Sequence edits to a minibinder for a YbaB/EbfC family nucleoid-associated protein

A glutamine marks this site: it sits among leucines on a helix of the target, a YbaB/EbfC family nucleoid-associated protein from Kineosporia, and offers hydrogen bonds where its neighbors offer only greasy surface. Acidic and basic residues flank the leucines, and a second helical segment lines the other side of the site. The binder was a 94-residue minibinder. Structures and binding outcomes alike were computed, not measured, with a model's interface score as the judge.

Target sequence: MDSPRDESGRITSALADLTRLQEDLAHLAHQLEISTIDVSSDDGSITVTISLHGSITGLRFADERHRELSGTELAVHLLRVLTRAREEAMTRAGELTGTAETPSSAPRTVLPGDALGDLLIGLDSLFRPGSGR

Starting binder sequence: SFAEAIRRFIRRVSAFLRSFSPDDSEEALLRRLDPLFDEAVAIFRRARRSGDAASIRIAALMIRRLASVMARVRDLGDDDERDGPLDRAERVLS

Here is the predicted structure of the unmutated complex.
Amino acid sequence: MDSPRDESGRITSALADLTRLQEDLAHLAHQLEISTIDVSSDDGSITVTISLHGSITGLRFADERHRELSGTELAVHLLRVLTRAREEAMTRAGELTGTAETPSSAPRTVLPGDALGDLLIGLDSLFRPGSGR
Amino acid sequence: SFAEAIRRFIRRVSAFLRSFSPDDSEEALLRRLDPLFDEAVAIFRRARRSGDAASIRIAALMIRRLASVMARVRDLGDDDERDGPLDRAERVLS
């Protein structure tokens, strides 16, 4: 008779997995929303800041070398760095989502405190009678 | 936006977790999880139409993990059924 005893443990474990999913989604969506990278032209004269969604959020000229270009030449130079910036943003976004899908020996050890444990303790309080919260 | 859709999904999951009764049967839990699965599928389909690879990957992770939760609620031994949560997830993602 495994079902009744195992049902409680199975459901508790499944709800813990659901809580972990919430935390991973919140982290990933937040990181995707706020993360930017800087991508510079080969000579460093132009730097583009781009979000992981592909939105350009900044454009800087390091010095005045761009003033020596015609408008057409500048447009070509800009399109080249913007194209590279988009490609690098896509690569970084892929690394972000790949890290979240697989447990790795790297950065999961830096989670602040026992935030996941605290959340699971809070869930137990919700599922047990007389929780103070 | 995609982040807004994810935040709404998270809020709905939180509401489920806070209103969940300790006496709920697995069938009652699955009935309440099913609309969350449908929302996850809708988010994935919107992300796919947008072509945003990161959003697509995150929505796919959401669907796979939610399907795994639902399969565990149903008891893994019977999840060879064709319309189980894992089969539904794979059809959507393929």
């Amino acid at each position: 008779m495994d079902s009744p005893r195992d049902e409680s443990g199975r459901i508790t474990s499944a709800l813990a997995d659901l809580t972990r999913l919430q935390e991973d989604l919140a982290h990933l969506a937040h990181q995707l929303e706020i993360s930017t990278i800087d991508v510079s032209s080969d000579d460093g004269s132009i730097t583009v800041t781009i979000s992981l969604h592909g939105s350009i959020t900044g454009l800087r000229f390091a010095d005045e070398r761009h003033r020596e270009l015609s408008g057409t030449e500048l447009a070509v130079h800009l399109l080249r760095v913007l194209t590279r910036a988009r490609e690098e943003a896509m690569t970084r976004a892929g690394e972000l989502t790949g890290t979240a899908e697989t447990p790795s020996s790297a950065p999961r050890t830096v989670l602040p405190g026992d935030a996941l444990g605290d959340l699971l303790i809070g869930l137990d309080s919700l599922f047990r009678p007389g929780s103070g919260r | 936006s995609f982040a807004e859709a994810i935040r709404r999904f998270i809020r709905r999951v939180s509401a489920f977790l806070r209103s969940f009764s300790p006496d709920d049967s697995e069938e009652a839990l699955l009935r309440r999880l099913d609309p969350l699965f449908d929302e996850a599928v809708a988010i994935f389909r919107r992300a796919r139409r947008s072509g945003d690879a990161a959003s697509i990957r995150i929505a796919a992770l959401m669907i796979r993990r939610l399907a795994s939760v639902m399969a565990r609620v149903r008891d893994l031994g019977d999840d060879d059924e064709r319309d189980g949560p894992l089969d539904r997830a794979e059809r959507v993602l393929s």

The glutamine is Gln22 of the target. In the starting model, binder helix 1 met it through Ile10, Val13 and Ser14, while Phe9, Phe16 and Leu17 covered nearby target leucines. Binder helix 3 ran from Ala54 to Val73 and carried arginines facing target acids: Arg64 to Glu101, Arg65 to Asp24 and Arg72 to Asp17. Each candidate below was compared with the best design so far, the baseline.

The first candidate combined Ala3→Leu + Ala54→Val. Ala3, near the start of helix 1, made only slight contact with target Ala29 and Glu33; Ala54, at the start of helix 3, lay against Leu32. The candidate was a better predicted binder than the starting design and became the baseline. Leu3 covered Ala29, Leu32, Glu33 and His53, while Val54 turned to Met90 and Ala93. Larger nonpolar side chains probably buried more of the target's surface, though the two edits were not separated.

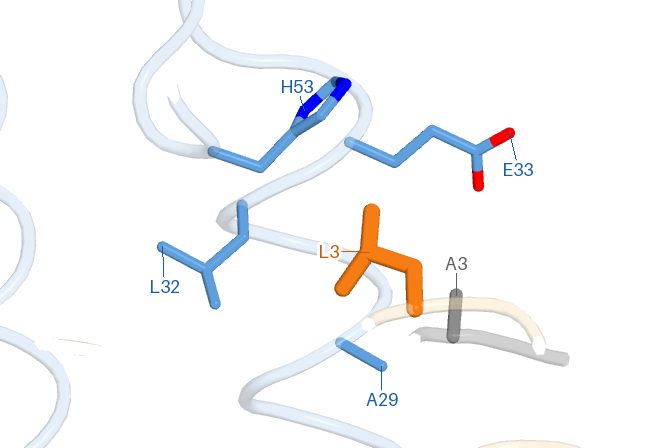
Ala3→Leu, with the old side chain in gray, the new one in orange and target residues Ala29, Leu32, Glu33 and His53 in blue. Only one of the repeated predictions is pictured each time, with dashes for its possible hydrogen bonds; a bond that most other predictions lack is treated as absent in the text.

Next came Leu3→Ala + Val54→Ile, altering the same two positions. Leu3 touched Ala29, Leu32, Glu33 and His53 of the target, and Val54 touched Met90 and Ala93. By the score the candidate was level with the baseline, which stayed in place. The binder settled differently: Ala3 now met Leu123 and Asp124, Ile54 kept only Ala93, and the salt bridge from binder Arg7 to target Glu33 was lost. New contacts elsewhere, including Phe2 with Phe127, may have compensated.

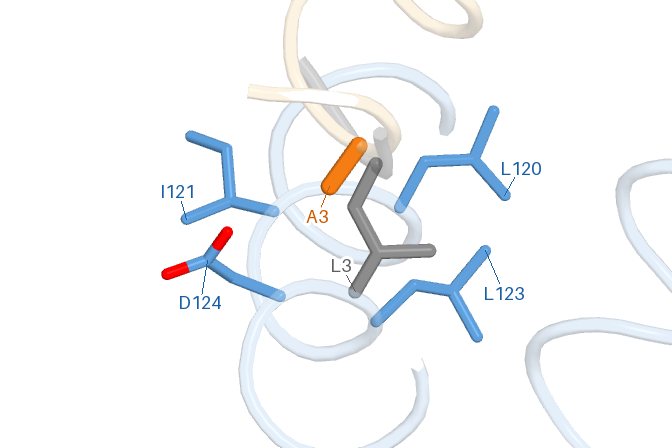
Leu3→Ala, with the old binder laid onto the new pose and target residues Leu120, Ile121, Leu123 and Asp124 drawn.

Ile10→Glu + Leu61→Ala followed. Ile10, in mid-helix 1, lay over target Gln22, Leu25 and Ala26, and its backbone hydrogen-bonded to Gln22; Leu61, in helix 3, rested on Ala100 and Glu101. The candidate was a poorer predicted binder, so the baseline was kept. Glu10 still reached the same three residues and hydrogen-bonded to Gln22, but Ala61 had no lasting contact. A charge set against nonpolar Leu25 and Ala26, a shortened side chain at 61, or both could account for the loss.

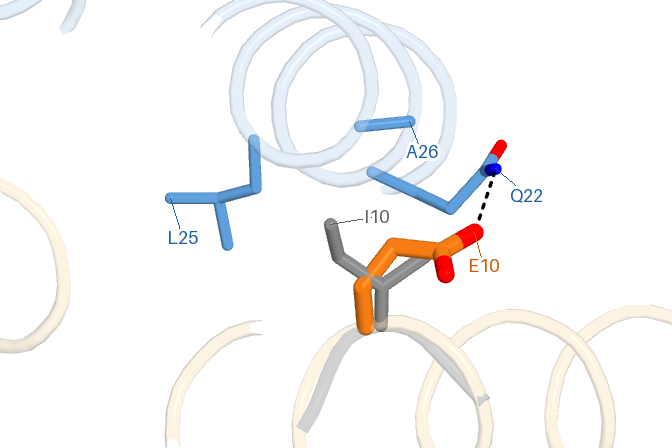
Ile10→Glu, with the old binder laid onto the new pose and target residues Gln22, Leu25 and Ala26 drawn.

Another candidate carried Leu3→Phe + Arg7→Tyr, one helical turn apart on helix 1. Leu3 covered Ala29, Leu32, Glu33 and His53; Arg7 formed a salt bridge with target Glu33. No real difference from the baseline was predicted, and neither edit was carried forward. Phe3 touched the same four residues, and Tyr7 met Ala29 while hydrogen-bonding to Glu33. That hydrogen bond plausibly stood in for the lost salt bridge.

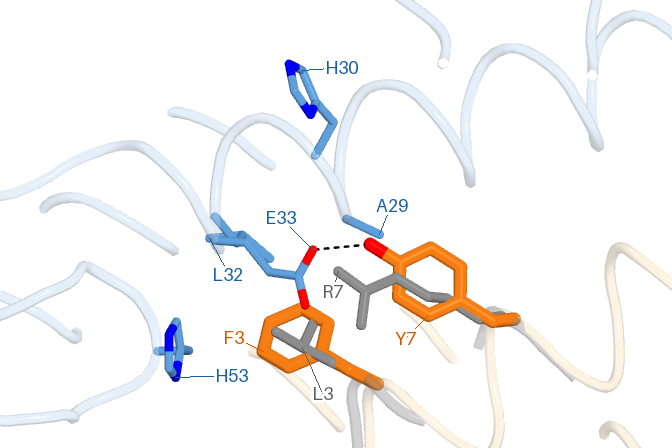
Leu3→Phe and Arg7→Tyr, with target residues Ala29, His30, Leu32, Glu33 and His53 drawn.

Leu3→Ser + Leu66→Ile was then tried. Leu3 had its usual four partners, whereas Leu66, in helix 3, only grazed target Leu18 and Leu21. This candidate was inferior by the score, and the baseline stood. Ser3 held no lasting contact, Ile66 rested on Leu21, and the binder shifted on the target. Serine is small and polar, a likely handicap where leucine had covered nonpolar surface, although the edit at 66 came with it.

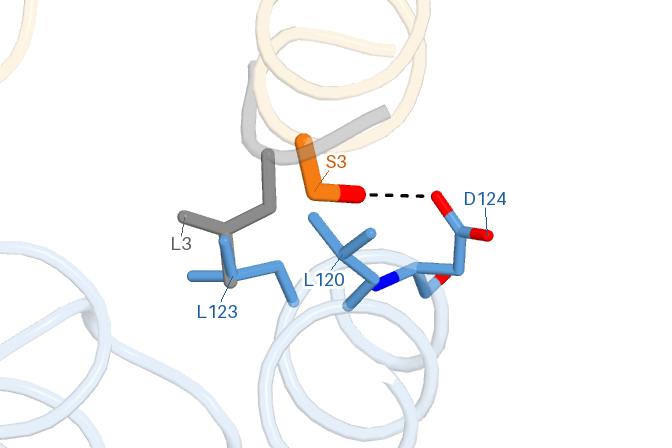
Leu3→Ser, with the old binder laid onto the new pose and target residues Leu120, Leu123 and Asp124 drawn.

Phe16→Tyr + Ile58→Thr placed a hydroxyl at each of two positions. Phe16, in helix 1, sat against target Leu15 and Leu18; Ile58, in helix 3, sat against Thr97. The candidate and the baseline were predicted to bind about equally well, and the baseline was retained. Tyr16 kept Leu18 but not Leu15, and Thr58 touched Leu28 instead of Thr97. Binder Phe20 also gained Leu123, which may have offset the thinner contacts.

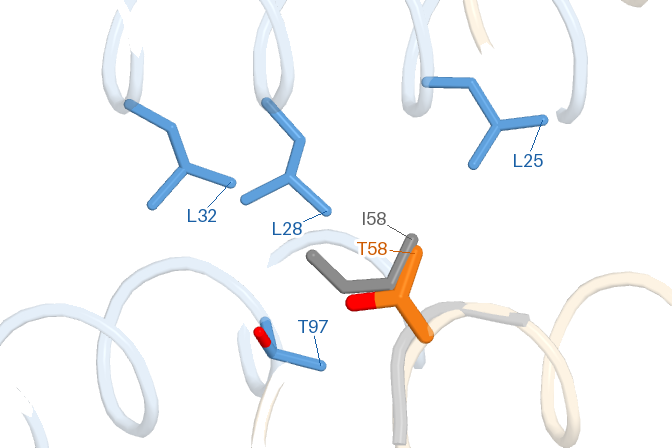
Ile58→Thr, with target residues Leu25, Leu28, Leu32 and Thr97 drawn.

In Val13→Ile + Arg18→Glu, both edits fell on helix 1. Val13 touched target Leu18 and Gln22, while Arg18 had no lasting partner. The score barely separated this candidate from the baseline, which was unchanged. Ile13 met the same two residues, and Glu18 was as unattached as the arginine. A slightly larger nonpolar side chain at 13 and a charge reversal away from any partner would be expected to matter little.

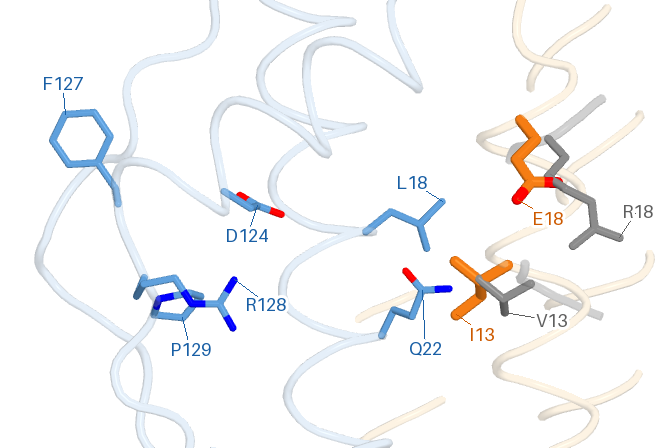
Val13→Ile and Arg18→Glu, with target residues Leu18, Gln22, Asp124, Phe127, Arg128 and Pro129 drawn.

Ile10→Leu + Glu26→Gln came next. Ile10 covered Gln22, Leu25 and Ala26; Glu26, in helix 2, formed a salt bridge with target Arg10 but also lay near the like-charged Glu7. The result was a tie with the baseline, which was kept. Leu10 preserved every contact of Ile10, including the backbone hydrogen bond to Gln22, and Gln26 made only light contact with Glu7 and Arg10. Losing an attraction and a repulsion together may have roughly balanced out.

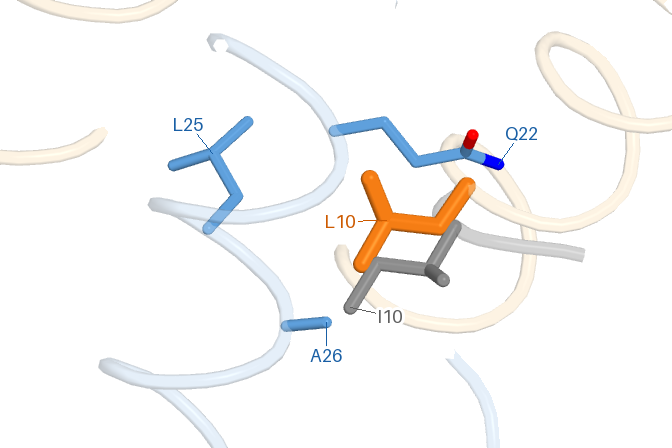
Ile10→Leu, with target residues Gln22, Leu25 and Ala26 drawn.

Two arginines were replaced in Arg7→Leu + Arg57→Tyr. Arg7 was salt-bridged to target Glu33; Arg57, in helix 3, was salt-bridged to Glu101 and hydrogen-bonded to the backbone of Gly94. The candidate was a poorer predicted binder, and neither edit was kept. Leu7 only brushed Ala29, and Tyr57 touched Thr97 alone. Losing both charge pairings at once probably hurt, but the contribution of each cannot be told apart.

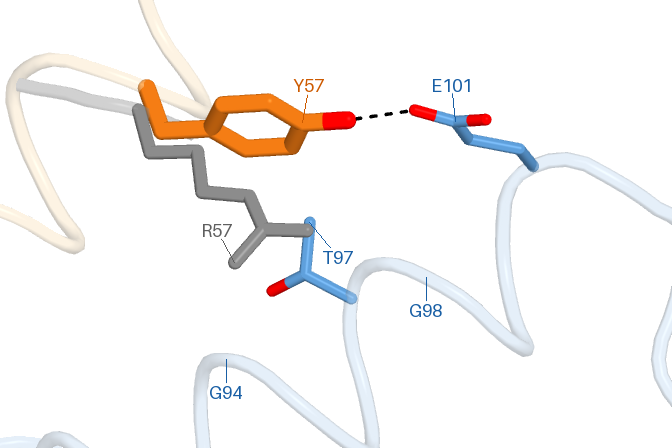
Arg57→Tyr, with target residues Gly94, Thr97, Gly98 and Glu101 drawn.

Ile10→Leu returned, now as Ile10→Leu + Glu26→Asp. Ile10 still lay over Gln22, Leu25 and Ala26, and Glu26 still paired with target Arg10 close to Glu7. Again the candidate was on a par with the baseline, which did not change. Leu10 repeated the old contacts, and Asp26 retained the salt bridge to Arg10. Both replacements preserved the character of the original side chains, which fits the small effect.

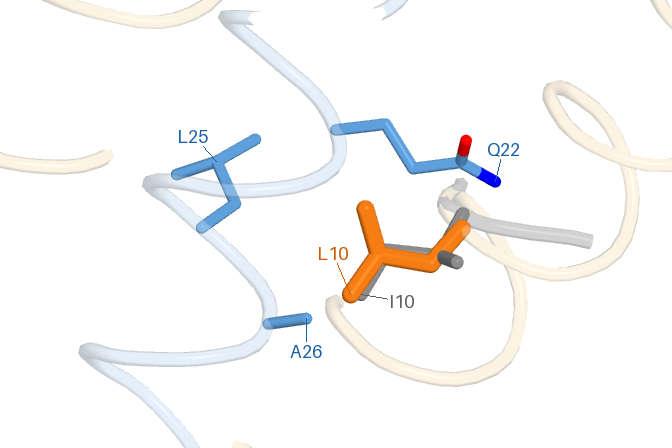
Ile10→Leu, paired here with Glu26→Asp, with target residues Gln22, Leu25 and Ala26 drawn.

Phe2→Tyr + Leu61→Ile was the next candidate. Phe2, at the start of helix 1, had no lasting contact in the baseline, and Leu61 lay against target Ala100 and Glu101. This candidate was superior by the score and became the new baseline. Tyr2 now rested on His53, and Ile61 added Thr97 to its two earlier partners. The extra contacts probably helped, with an aromatic ring suited to lying near histidine; how much each edit contributed is unknown.

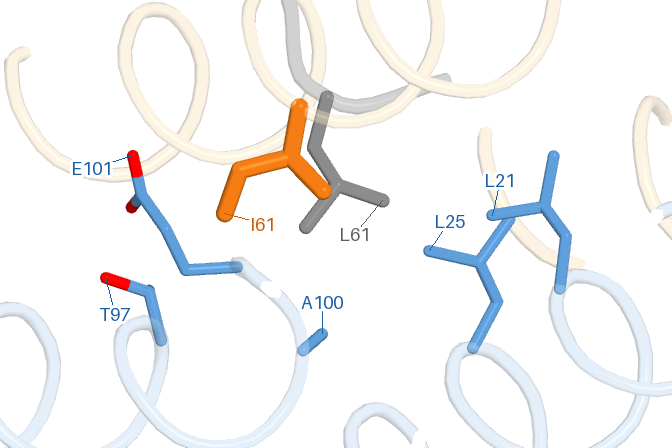
Leu61→Ile, with target residues Leu21, Leu25, Thr97, Ala100 and Glu101 drawn.

From this baseline came Arg57→Lys + Leu66→Gln. Arg57 hydrogen-bonded to target Thr97 and to the backbone of Gly94, while Leu66 grazed Leu18 and Leu21. The predicted binding was essentially unaltered, and the baseline remained. Lys57 kept the hydrogen bond to the backbone of Gly94, touched Thr97 and formed a salt bridge with Glu101; Gln66 only grazed Leu21. Keeping a positive charge at 57 likely preserved its role.

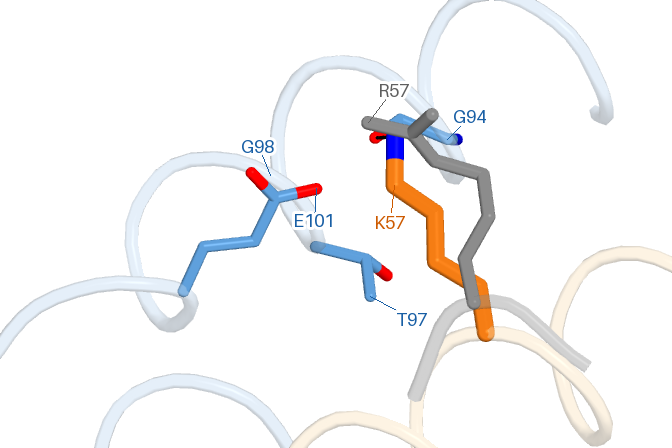
Arg57→Lys, with target residues Gly94, Thr97, Gly98 and Glu101 drawn.

Tyr2→Met + Val13→Tyr changed helix 1 twice. Tyr2 lay against target His53, and Val13 against Leu18 and Gln22. The candidate was a far poorer predicted binder, and the baseline was kept. Met2 lost its contact, whereas Tyr13 still touched Leu18 and Gln22 and hydrogen-bonded to the backbone of Leu18. Even so, the binder shifted and Leu3 lost Ala29, Leu32 and Glu33. The bulk of tyrosine at 13 may have forced this, but the edit at 2 could have contributed.

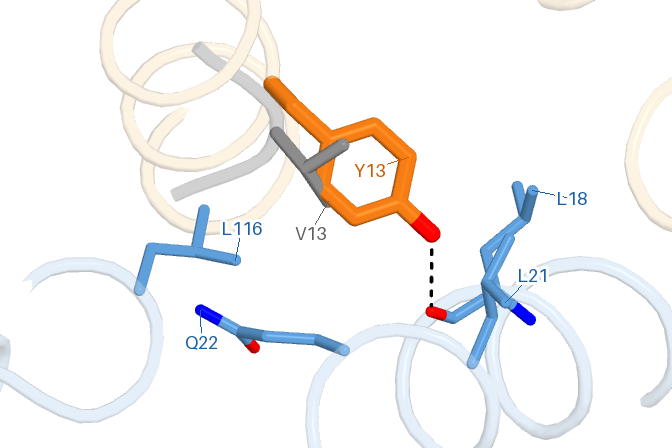
Val13→Tyr, with target residues Leu18, Leu21, Gln22 and Leu116 drawn.

Ser14→Asn + Asp75→Tyr was tried next. Ser14, in helix 1, hydrogen-bonded to target Gln22; Asp75, in the loop after helix 3, lay near the like-charged Asp2. The score showed no meaningful change, so the baseline was untouched. Asn14 kept the hydrogen bond to Gln22, and Tyr75 met Met1 and Asp2, hydrogen-bonding to the backbone of Met1. Why these added contacts brought no predicted gain is not evident from the model.

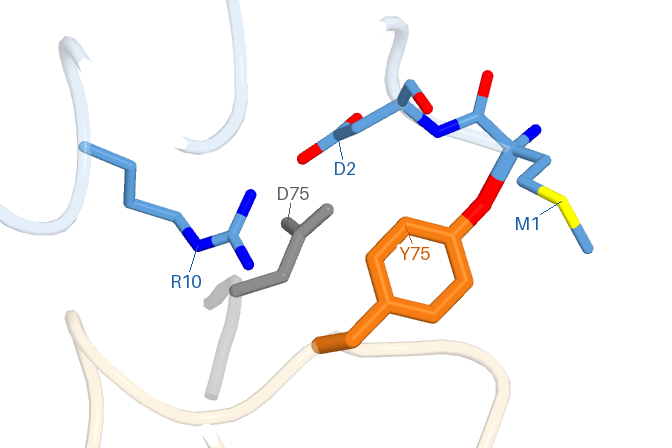
Asp75→Tyr, with target residues Met1, Asp2 and Arg10 drawn.

A charge reversal featured in Val13→Ala + Arg72→Glu. Val13 touched Leu18 and Gln22; Arg72, late in helix 3, was salt-bridged to target Asp17, hydrogen-bonded to Ser13 and linked by its backbone to Arg10. The candidate nevertheless performed much like the baseline, which was retained. Ala13 made only faint contact, and Glu72 sat near the like-charged Asp17 while keeping the backbone hydrogen bond to Arg10. The contacts alone would suggest a loss, and they do not explain its absence.

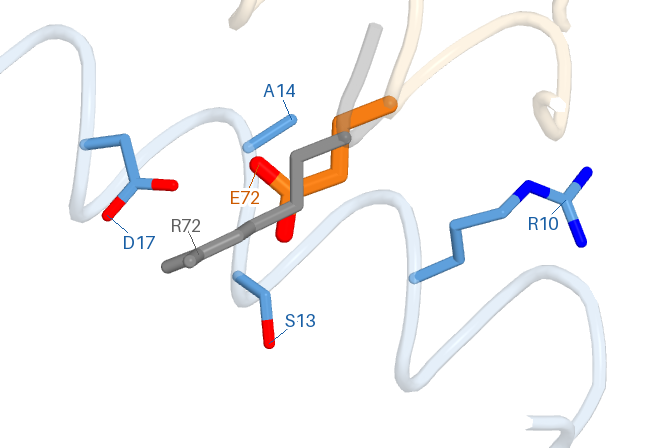
Arg72→Glu, with target residues Arg10, Ser13, Ala14 and Asp17 drawn.

Pro22→Val + Val73→Phe added nonpolar bulk. Pro22, in the loop after helix 1, had no lasting contact, and Val73, near the end of helix 3, hydrogen-bonded through its backbone to target Arg10. Predicted binding was comparable to the baseline's, and the edits were dropped. Val22 reached Leu126 and Phe73 covered Ile11 and Ala14, but the backbone hydrogen bonds from 72 and 73 to Arg10 disappeared. Gains in nonpolar contact may have been offset by those losses.

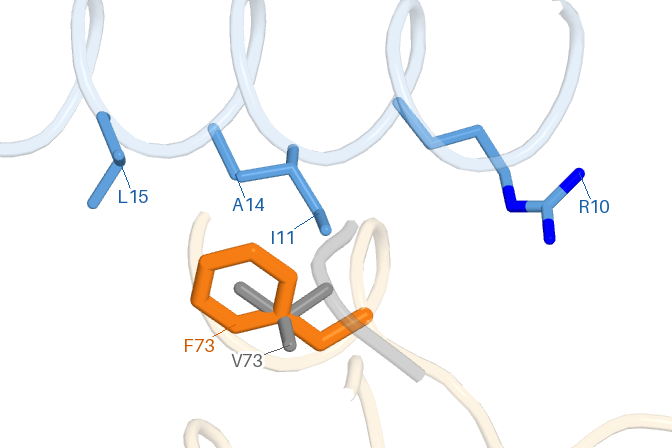
Val73→Phe, with target residues Arg10, Ile11, Ala14 and Leu15 drawn.

Leu33→Ile + Met62→Phe altered helices 2 and 3. Leu33 only skimmed target Leu18, and Met62 lay against Leu25. The candidate came out even with the baseline, which stayed as it was. Ile33 had no lasting contact, and Phe62 still rested on Leu25. Tyr2 gained Leu32 and a hydrogen bond to the backbone of Leu52, while Phe16 lost Leu15 and Ile58 lost Leu28, a mixed exchange consistent with little net change.

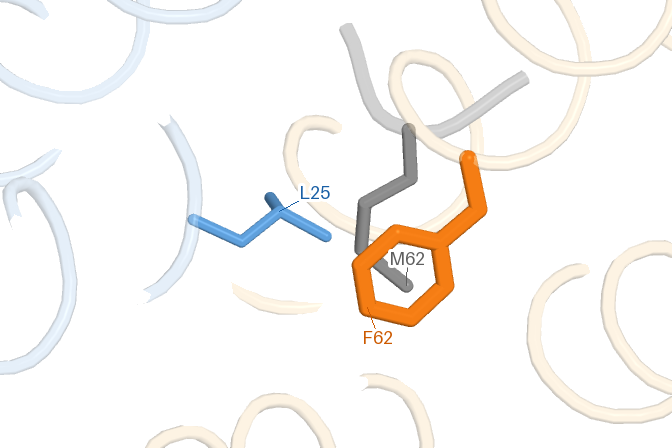
Met62→Phe, with target residue Leu25 drawn.

The best design overall was therefore the candidate with Phe2→Tyr + Leu61→Ile, built on Ala3→Leu + Ala54→Val. It was a far better predicted binder than the starting design.

Final binder sequence: SYLEAIRRFIRRVSAFLRSFSPDDSEEALLRRLDPLFDEAVAIFRRARRSGDAVSIRIAAIMIRRLASVMARVRDLGDDDERDGPLDRAERVLS

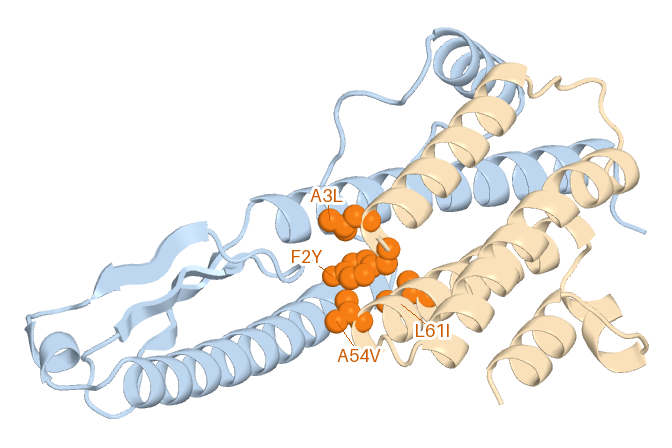
The whole final complex, with the target in pale blue, the binder in pale orange and the side chains that differ from the start as orange spheres.

For this target, the predictions favor a nonpolar helix 1 face with polar contacts at its edges. Position 10 suits isoleucine or leucine over Leu25 and Ala26; glutamate there appeared only in a poorer candidate, alongside a truncation at 61. Position 13 accepted valine, isoleucine or alanine, while tyrosine is best avoided, with the caveat that it was tested together with Tyr2→Met. At position 3, leucine or phenylalanine covers the patch around Leu32; serine looks unfavorable, and alanine held level only in a shifted pose. Tyrosine at 2 and isoleucine at 61 are favored as a pair, toward His53 and Thr97, Ala100 and Glu101 respectively. Serine or asparagine at 14 can serve Gln22. Near the target's acids, position 7 should keep a partner for Glu33, either arginine or a hydrogen-bonding tyrosine, and position 57 should stay basic; replacing both arginines without restoring those interactions is the change to avoid. Arg72 looks well placed beside Asp17, yet its reversal cost nothing in the predictions, so a tidy charge pair is not proof of importance.